Mutations in a minibinder against GTP cyclohydrolase 1

The target is GTP cyclohydrolase 1 from Actinomycetes.

Target sequence: MTTDLAAGIRSWLTHRGLDPDDPNLADTPERVVRAWAELTAGYDQDPAAVLERTFPVERSDGMIAVTGVPFTSCCAHHLMPFTGTATIAYLPVAGAPVVGLSKLPRLLDIFAHRLQVQEQLTYQVTDALDTYLKTEGSACLVRAEHGCMTQRGVRKPGAAMLTTSVTGRFATEPELRAHLMAVHQGG

Starting binder sequence: MSERFKEIFRNEDFSSFSAEEQEDLAIELYEEFEEDAAEGMSEEEYEDYMGYFLILTSDYMLKLIRKQR

The predicted pose of the binder on its target:
Amino acid sequence: MTTDLAAGIRSWLTHRGLDPDDPNLADTPERVVRAWAELTAGYDQDPAAVLERTFPVERSDGMIAVTGVPFTSCCAHHLMPFTGTATIAYLPVAGAPVVGLSKLPRLLDIFAHRLQVQEQLTYQVTDALDTYLKTEGSACLVRAEHGCMTQRGVRKPGAAMLTTSVTGRFATEPELRAHLMAVHQGG
Amino acid sequence: MSERFKEIFRNEDFSSFSAEEQEDLAIELYEEFEEDAAEGMSEEEYEDYMGYFLILTSDYMLKLIRKQR
Repeated sequence: MTTDLAAGIRSWLTHRGLDPDDPNLADTPERVVRAWAELTAGYDQDPAAVLERTFPVERSDGMIAVTGVPFTSCCAHHLMPFTGTATIAYLPVAGAPVVGLSKLPRLLDIFAHRLQVQEQLTYQVTDALDTYLKTEGSACLVRAEHGCMTQRGVRKPGAAMLTTSVTGRFATEPELRAHLMAVHQGG
Repeated sequence: MSERFKEIFRNEDFSSFSAEEQEDLAIELYEEFEEDAAEGMSEEEYEDYMGYFLILTSDYMLKLIRKQR
């Protein structure tokens, strides 16, 4: 598999009039293949497995959230990065066990290490939480800067795209959403 | 355009560029891609751009992802 991809890159270089044996390019095909395997490793990872181990807690009647979770992902349309932070939260069903705190950033990374659209990444996180945990709702808020947010070739530094996904009680209760936003901004 | 990026590959070892230099080139490539796409782009031109994106963004993307761990 990877040998075929490296040969494909070498052929592409030749087609463009570049010498794949040039010292500047000789390592490029294999380096590129290895890089993209790592960048898309999320396709080989299972969200269910990340969320599988849960722990009982004395109380599970409040929001569980991690904030300021950094991530980088790749735009599916032109392979440019988008980089940002996420807030990930859920409301366990009363009495239900919870996942370890490290699992929420790991869940995000599974989806971020795929070819992505920011809105889809955001929804995949809440869909996974609702599918694999016993929740009364979940939320994901993503703020990211895109290399492709330049307007007709002019970069707009500092511009960011915000996407949100809320389910269950986050969708139906405005005060819970206000609390979520306070936690997100306070993080 | 594509000739400029070919000259970079002929004359430079892109993998030895700093992360900032790699980022600047990737953004420049994207800006040229968007300008050409707005004027209409042949399938061949699109495939050429995708090859350059694939190569130019690989090291840069890895640095971004590894830095956030």

Every structure and binding outcome described here comes from computational prediction, not measurement.

(1) When introduced into the starting binder, which is the initial baseline, I55T is predicted to impair binding. I55 lies in the binder's third helix and rests against target W12 and V32. Threonine keeps the branched shape but is smaller and polar, which probably suits these hydrophobic neighbours less well. The variant cannot be placed reliably on the target and is set aside.

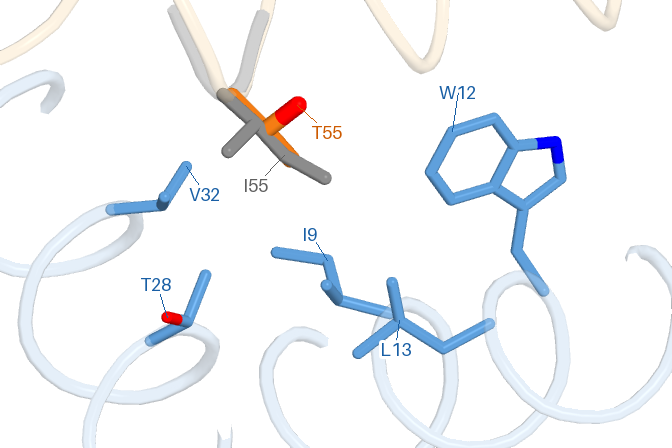
I55T beside target I9, W12, L13, T28 and V32, with the old side chain gray, the new one orange and target residues blue. Here and below, any dashes link polar atoms that lie close in one sampled model; the description keeps to bonds found in a majority of the models.

(2) Once K6Y is made, the binder is expected to hold the target more loosely. K6, in the first helix, lies against target R16 and L18 and hydrogen bonds to the R16 backbone. Tyrosine removes a positive charge from beside the arginine, but its rigid ring may be unable to reproduce that bond. Its own contacts remain uncertain, and K6 is kept.

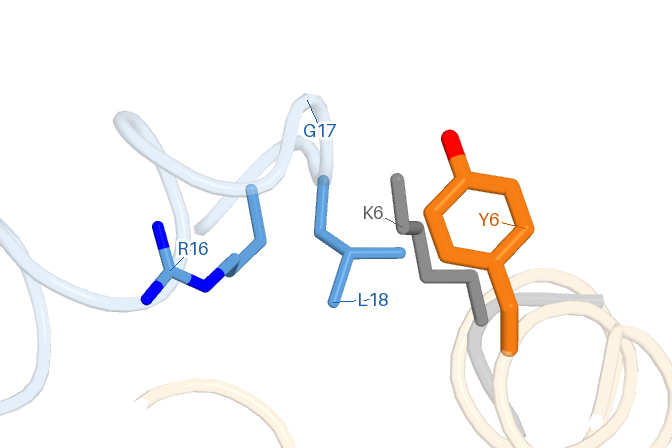
K6Y with target R16, G17 and L18.

(3) With L62D in place, the target is predicted to be engaged far less well than by the baseline. L62, in the third helix, touches target A35, E38 and L39. Aspartate would strip away nonpolar surface and bring a negative charge close to E38, both plausible costs. No dependable binding arrangement emerges, and the leucine stays.

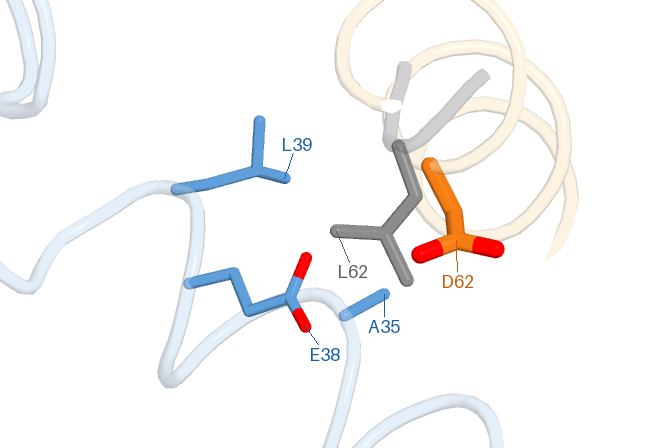
L62D with target A35, E38 and L39.

(4) With M50W, the modelled complex seems more loosely bound. M50, in the third helix, only grazes target H77 and H78. A large indole ring might crowd this loop, although the variant's position is too uncertain to confirm a clash. The mutation is dropped.

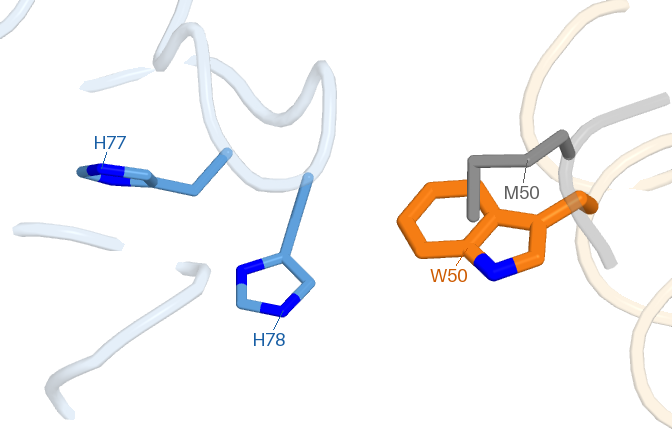
M50W near target H77 and H78.

(5) Grafting S15K+E31L+L62F onto the baseline greatly loosens its predicted grip. The binder's loop residue S15 touches target R31, its E31 in the second helix brushes T150 and R155, and its L62 meets A35, E38 and L39. The mutations put a positive charge near one arginine, remove a negative charge near another and enlarge residue 62. With no trustworthy model of the complex, their effects cannot be separated, and none is retained.

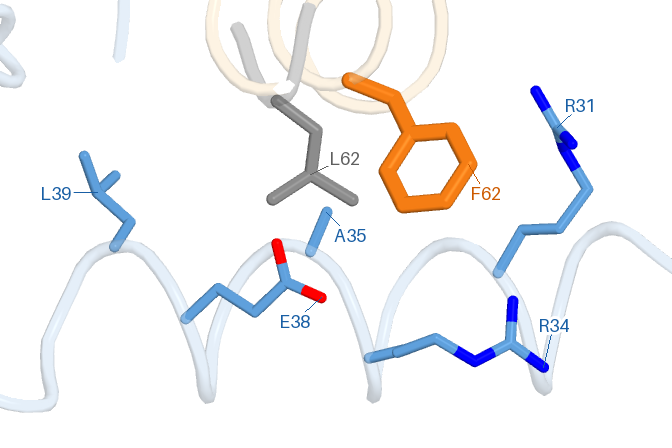
L62F with target R31, R34, A35, E38 and L39.

(6) When introduced into this binder, L64M has essentially no effect on predicted binding. L64, late in the third helix, lies against target T72 and P81. Methionine keeps the P81 contact and exchanges T72 for T83. One medium-sized hydrophobic side chain appears to serve as well as the other here, and the baseline is unchanged.

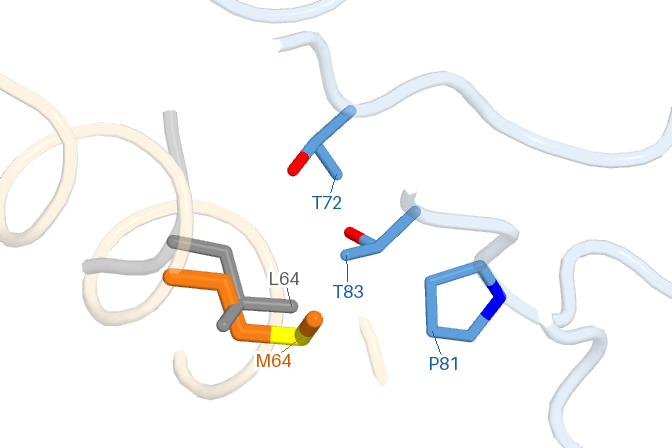
L64M with target T72, P81 and T83.

(7) Once M61Y is made, the binder is expected to hold the target more tightly. M61, in the third helix, contacts target L39, C74 and P81. Tyrosine gives up C74 but keeps L39 and P81, reaches A35, E38 and T72, and hydrogen bonds to E38. A broad ring with a polar tip seems well matched to a nonpolar patch bordered by a carboxylate.

Elsewhere, binder Y30 gains a hydrogen bond to target H78, I27 meets G147 and I55 meets T28. The binder's K6 no longer packs against R16, R10 loses its backbone bond to N24, and S15 leaves R31. This variant becomes the baseline.

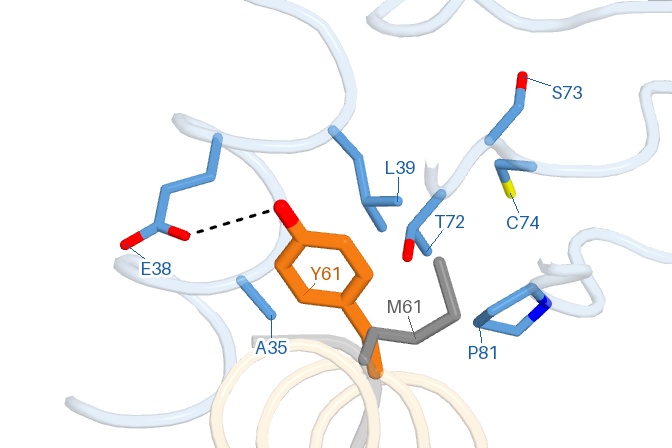
M61Y among target A35, E38, L39, T72, S73, C74 and P81.

(8) With Y30N+I55Y+L62Y in place, predicted engagement of the target is much poorer than for the baseline. Binder Y30, in the second helix, both touches and hydrogen bonds to target H78. I55 sits against W12 and T28, and L62 now lies along R31, R34 and A35. Asparagine may be too short to replace the ring, while the new tyrosines may overfill their sites. The variant has no well-defined placement, no single cause can be identified, and it is discarded.

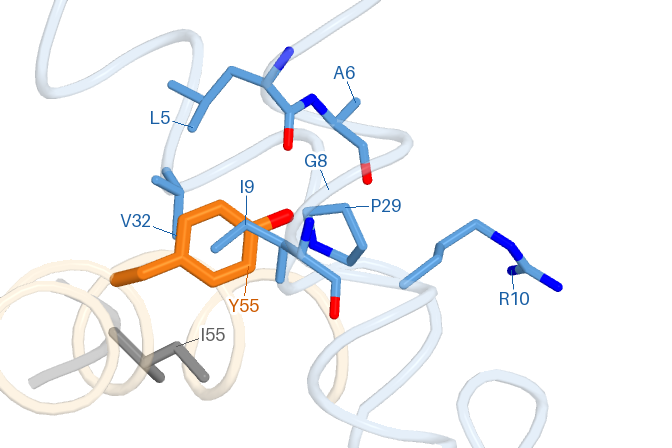
I55Y, overlaid on the baseline pose, with target L5, A6, G8, I9, R10, P29 and V32.

(9) With K6E, the modelled complex seems far more loosely bound. Binder K6 now touches target G17 and L18 and still bonds to the R16 backbone. Glutamate might appear a natural partner for arginine, but it cannot donate a hydrogen bond to a backbone carbonyl. Together with K6Y, this suggests that lysine's reach and amino group matter more than the nearby charge, though neither variant yields a reliable structure. K6 remains.

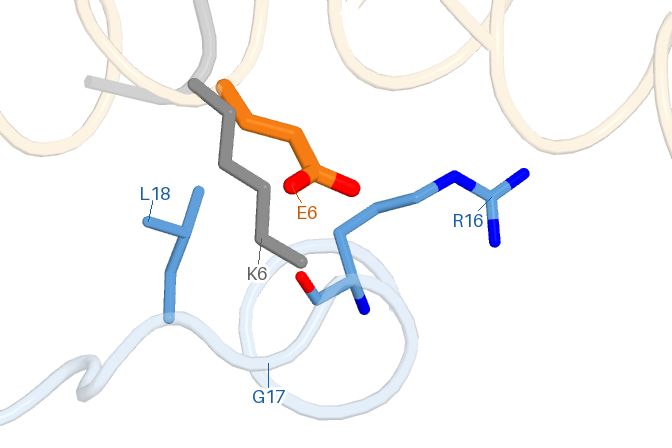
K6E, overlaid on the baseline pose, with target R16, G17 and L18.

(10) Grafting A26M+E34D+Y61R onto the baseline sharply weakens its predicted hold. In the binder's second helix, A26 touches target M80 and E34 has no stable partner. Y61 spans A35, E38, L39, T72 and P81. Arginine could pair with E38, but would trade the ring for a charged group on a largely nonpolar patch. That explanation is tentative, since the mutations come together and the binding mode is unresolved. All are set aside.

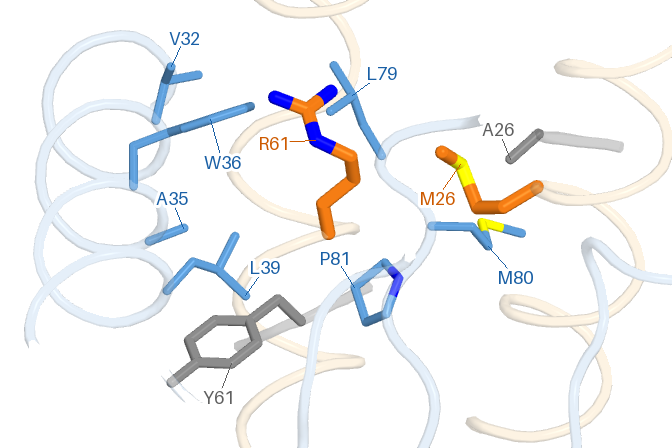
Y61R and A26M, overlaid on the baseline pose, with target V32, A35, W36, L39, L79, M80 and P81.

(11) When introduced into this binder, E47A+I55V+L64T is predicted to impair binding severely. All lie in the third helix, where E47 makes a backbone hydrogen bond with target W12, I55 contacts W12 and T28, and L64 contacts P81. Each side chain shrinks, and valine and threonine also favor helices less than leucine does. Thinner packing or a less stable helix could be responsible, but the model is too uncertain to tell. The baseline stands.

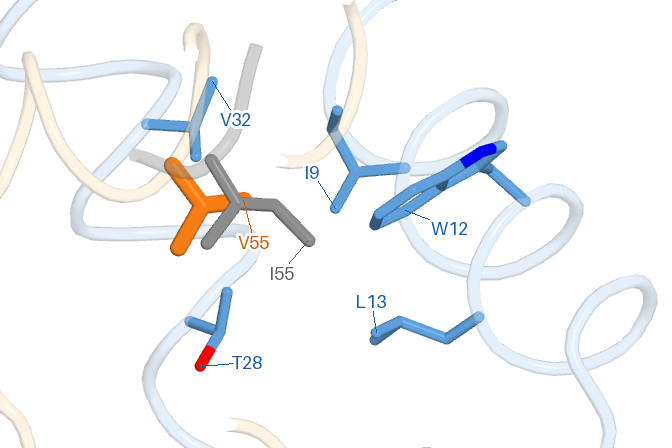
I55V with target I9, W12, L13, T28 and V32.

(12) Once S58A is made, the binder is expected to bind more loosely. Serine and alanine at this third-helix position both touch target V32, so the local contact does not explain the loss. Farther away, the hydrogen bonds from binder Y30 to H78 and from Y61 to E38 disappear, as does Y61's contact with A35. New packing of binder K6 against R16, Y30 against C148 and F53 against M80 apparently fails to compensate. The variant is not adopted.

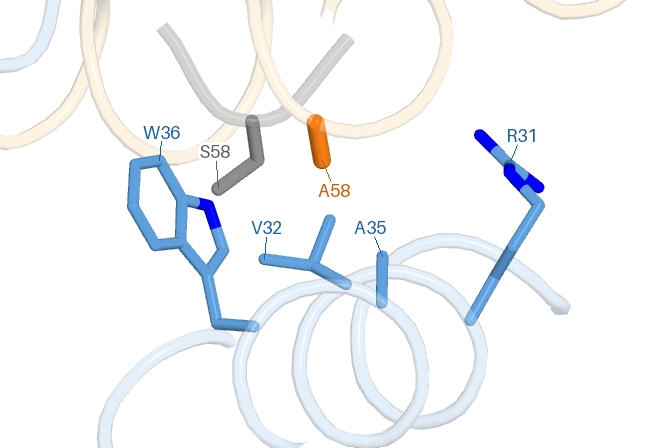
S58A with target R31, V32, A35 and W36.

(13) With L54M in place, the target is predicted to be engaged much less well than by the baseline. L54, in the third helix, rests on target W36. Methionine keeps that contact and adds V32, while new hydrogen bonds involving backbone link binder R10 and D13 to N24 and T57 to L79. However, binder Y30 and Y61 lose their bonds to H78 and E38, and I27 leaves G147. The flexible, unbranched side chain may seat the binder differently, at the expense of the tyrosine bonds. L54 is kept.

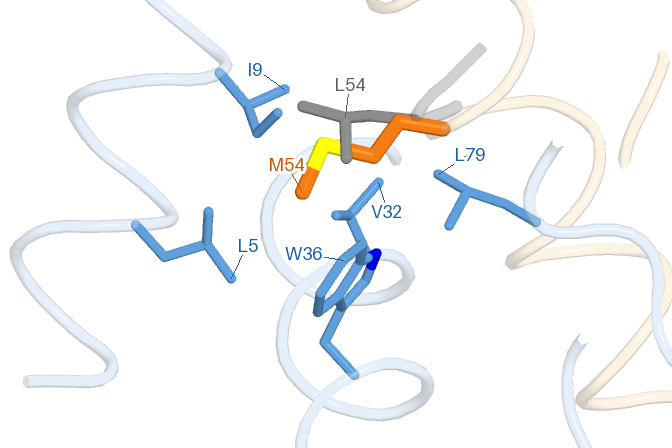
L54M with target L5, I9, V32, W36 and L79.

(14) With I27L+S58P+D59M, the modelled complex seems much more loosely bound. Binder I27, in the second helix, touches target G147, while in the third S58 touches V32 and D59 forms a salt bridge with R31. Methionine cannot make that bridge, and proline is likely to distort the main contacting helix. Neither effect is isolated, and no credible docked structure results. The mutations are dropped.

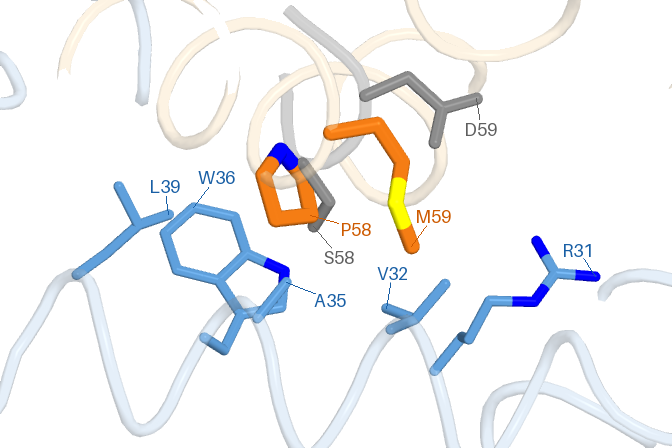
S58P and D59M with target R31, V32, A35, W36 and L39.

(15) Grafting F9L+S58A+D59Y onto the baseline improves its predicted grip. In the binder's first helix, L9 keeps the contact F9 made with target L18 and adds L25. Residue 58 still touches V32. Y59 gives up the salt bridge with R31, instead lying against R31 and T28 and hydrogen bonding to T28.

Because S58A alone is unfavorable, the gain plausibly comes from the other mutations or from the combination, but it cannot be assigned to one. The salt bridge is evidently dispensable in this setting. All three mutations enter the baseline.

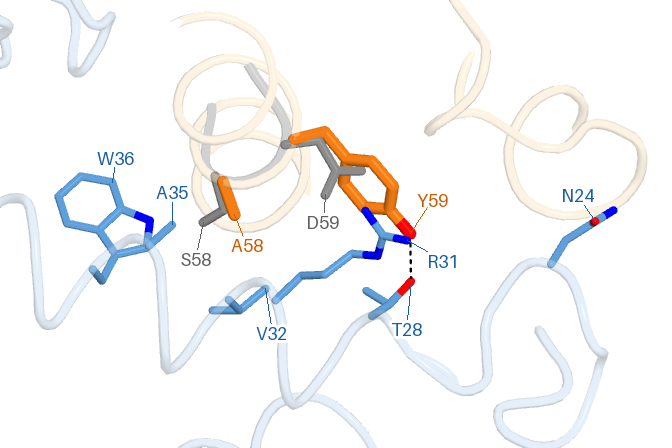
S58A and D59Y with target N24, T28, R31, V32, A35 and W36.

(16) When introduced into this binder, A58T is predicted to impair binding greatly. Threonine retains alanine's contact with target V32 and adds a hydrogen bond to W36, while binder L54 reaches V32 and L64 reaches T72. Yet binder Y30 loses its bond to H78, E47 its backbone bond to W12, and L62 its contact with R31. The branched side chain may be too bulky here, shifting the helix at a cost the new bond cannot repay. A58 stays.

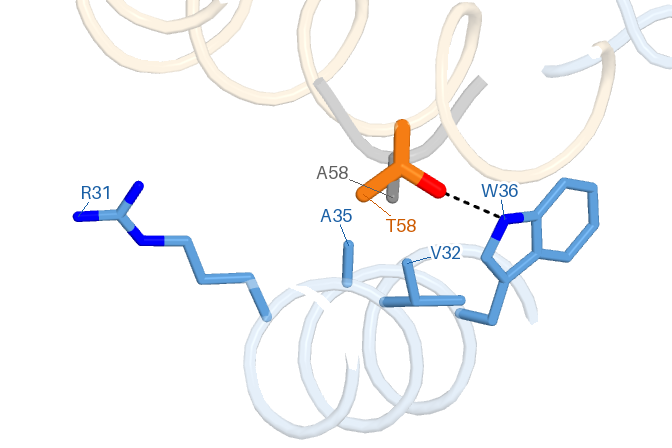
A58T with target R31, V32, A35 and W36.

(17) Once E23Y+Y30F+L54M is made, the binder is expected to hold the target far more loosely. Binder E23, in the second helix, forms a salt bridge with target R155 and both touches G147 and bonds to its backbone. Y30 bonds to H78, and L54 packs against W36 and bonds to it through the backbone. The variant removes E23's charge and Y30's hydroxyl, and its placement is unreliable. L54M is already very costly alone on an earlier baseline, so the other mutations cannot be judged. None is kept.

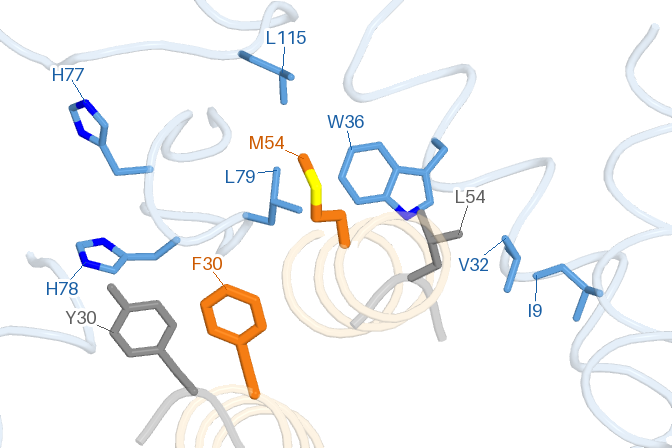
L54M and Y30F, overlaid on the baseline pose, with target I9, V32, W36, H77, H78, L79 and L115.

(18) With A26L in place, the target is predicted to be engaged better than by the baseline. A26, in the second helix, packs against target M80, whereas the larger leucine only skims it. Elsewhere, binder I55 gains contact with I9, and Q68 loses a hydrogen bond to T83. These contacts do not clearly explain the improvement, which may reflect a small adjustment of the binder's helices. The mutation is carried forward.

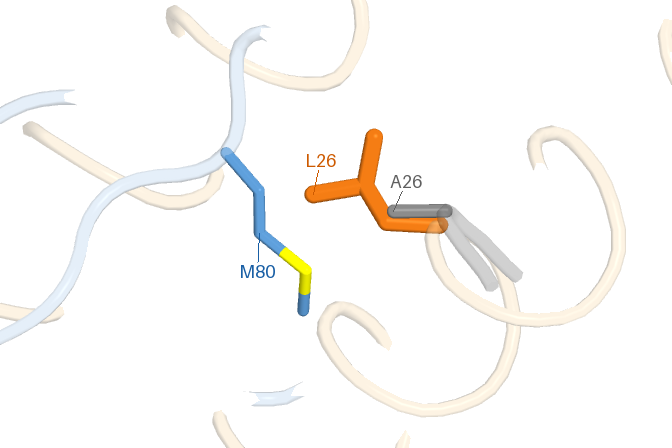
A26L beside target M80.

The best design overall carries F9L+A26L+S58A+D59Y+M61Y. Its modelled interface is well defined, and it is predicted to bind far better than the starting binder.

Final binder sequence: MSERFKEILRNEDFSSFSAEEQEDLLIELYEEFEEDAAEGMSEEEYEDYMGYFLILTAYYYLKLIRKQR

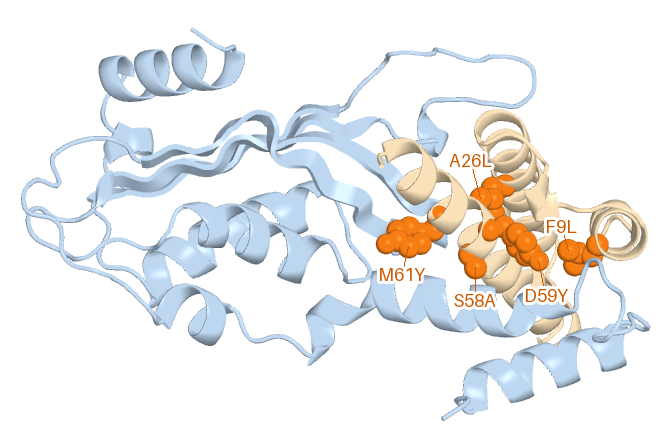
The final complex, with the target pale blue, the binder pale orange and side chains that differ from the start as orange spheres.

The predictions favor a binder whose third helix lays hydrophobic side chains along the target's helices. Leucine suits position 54, against target I9 and W36, and isoleucine suits 55, against I9, W12, T28 and V32. Leucine at 62 covers R31, R34 and A35, while 64 accepts leucine or methionine. Position 58, facing V32, appears to need a small residue, with alanine succeeding only alongside F9L+D59Y.

Tyrosines that both pack and hydrogen bond are prominent. Binder Y61 at target E38 has the most direct support, and Y59 at T28 belongs to a favorable combination. The bond from Y30 to H78 is lost in several variants predicted to bind less well. Around this core, the models favor lysine at 6 for the R16 backbone and leucine at 26. They also retain L9 against L18 and L25, and acidic E23, D24 and D48 near target R155 and R16.

The predictions argue against threonine at 55 or 58, methionine at 54, aspartate at 62, tryptophan at 50, and tyrosine or glutamate at 6. They also caution against valuing a new local contact when it costs established hydrogen bonds elsewhere in the interface.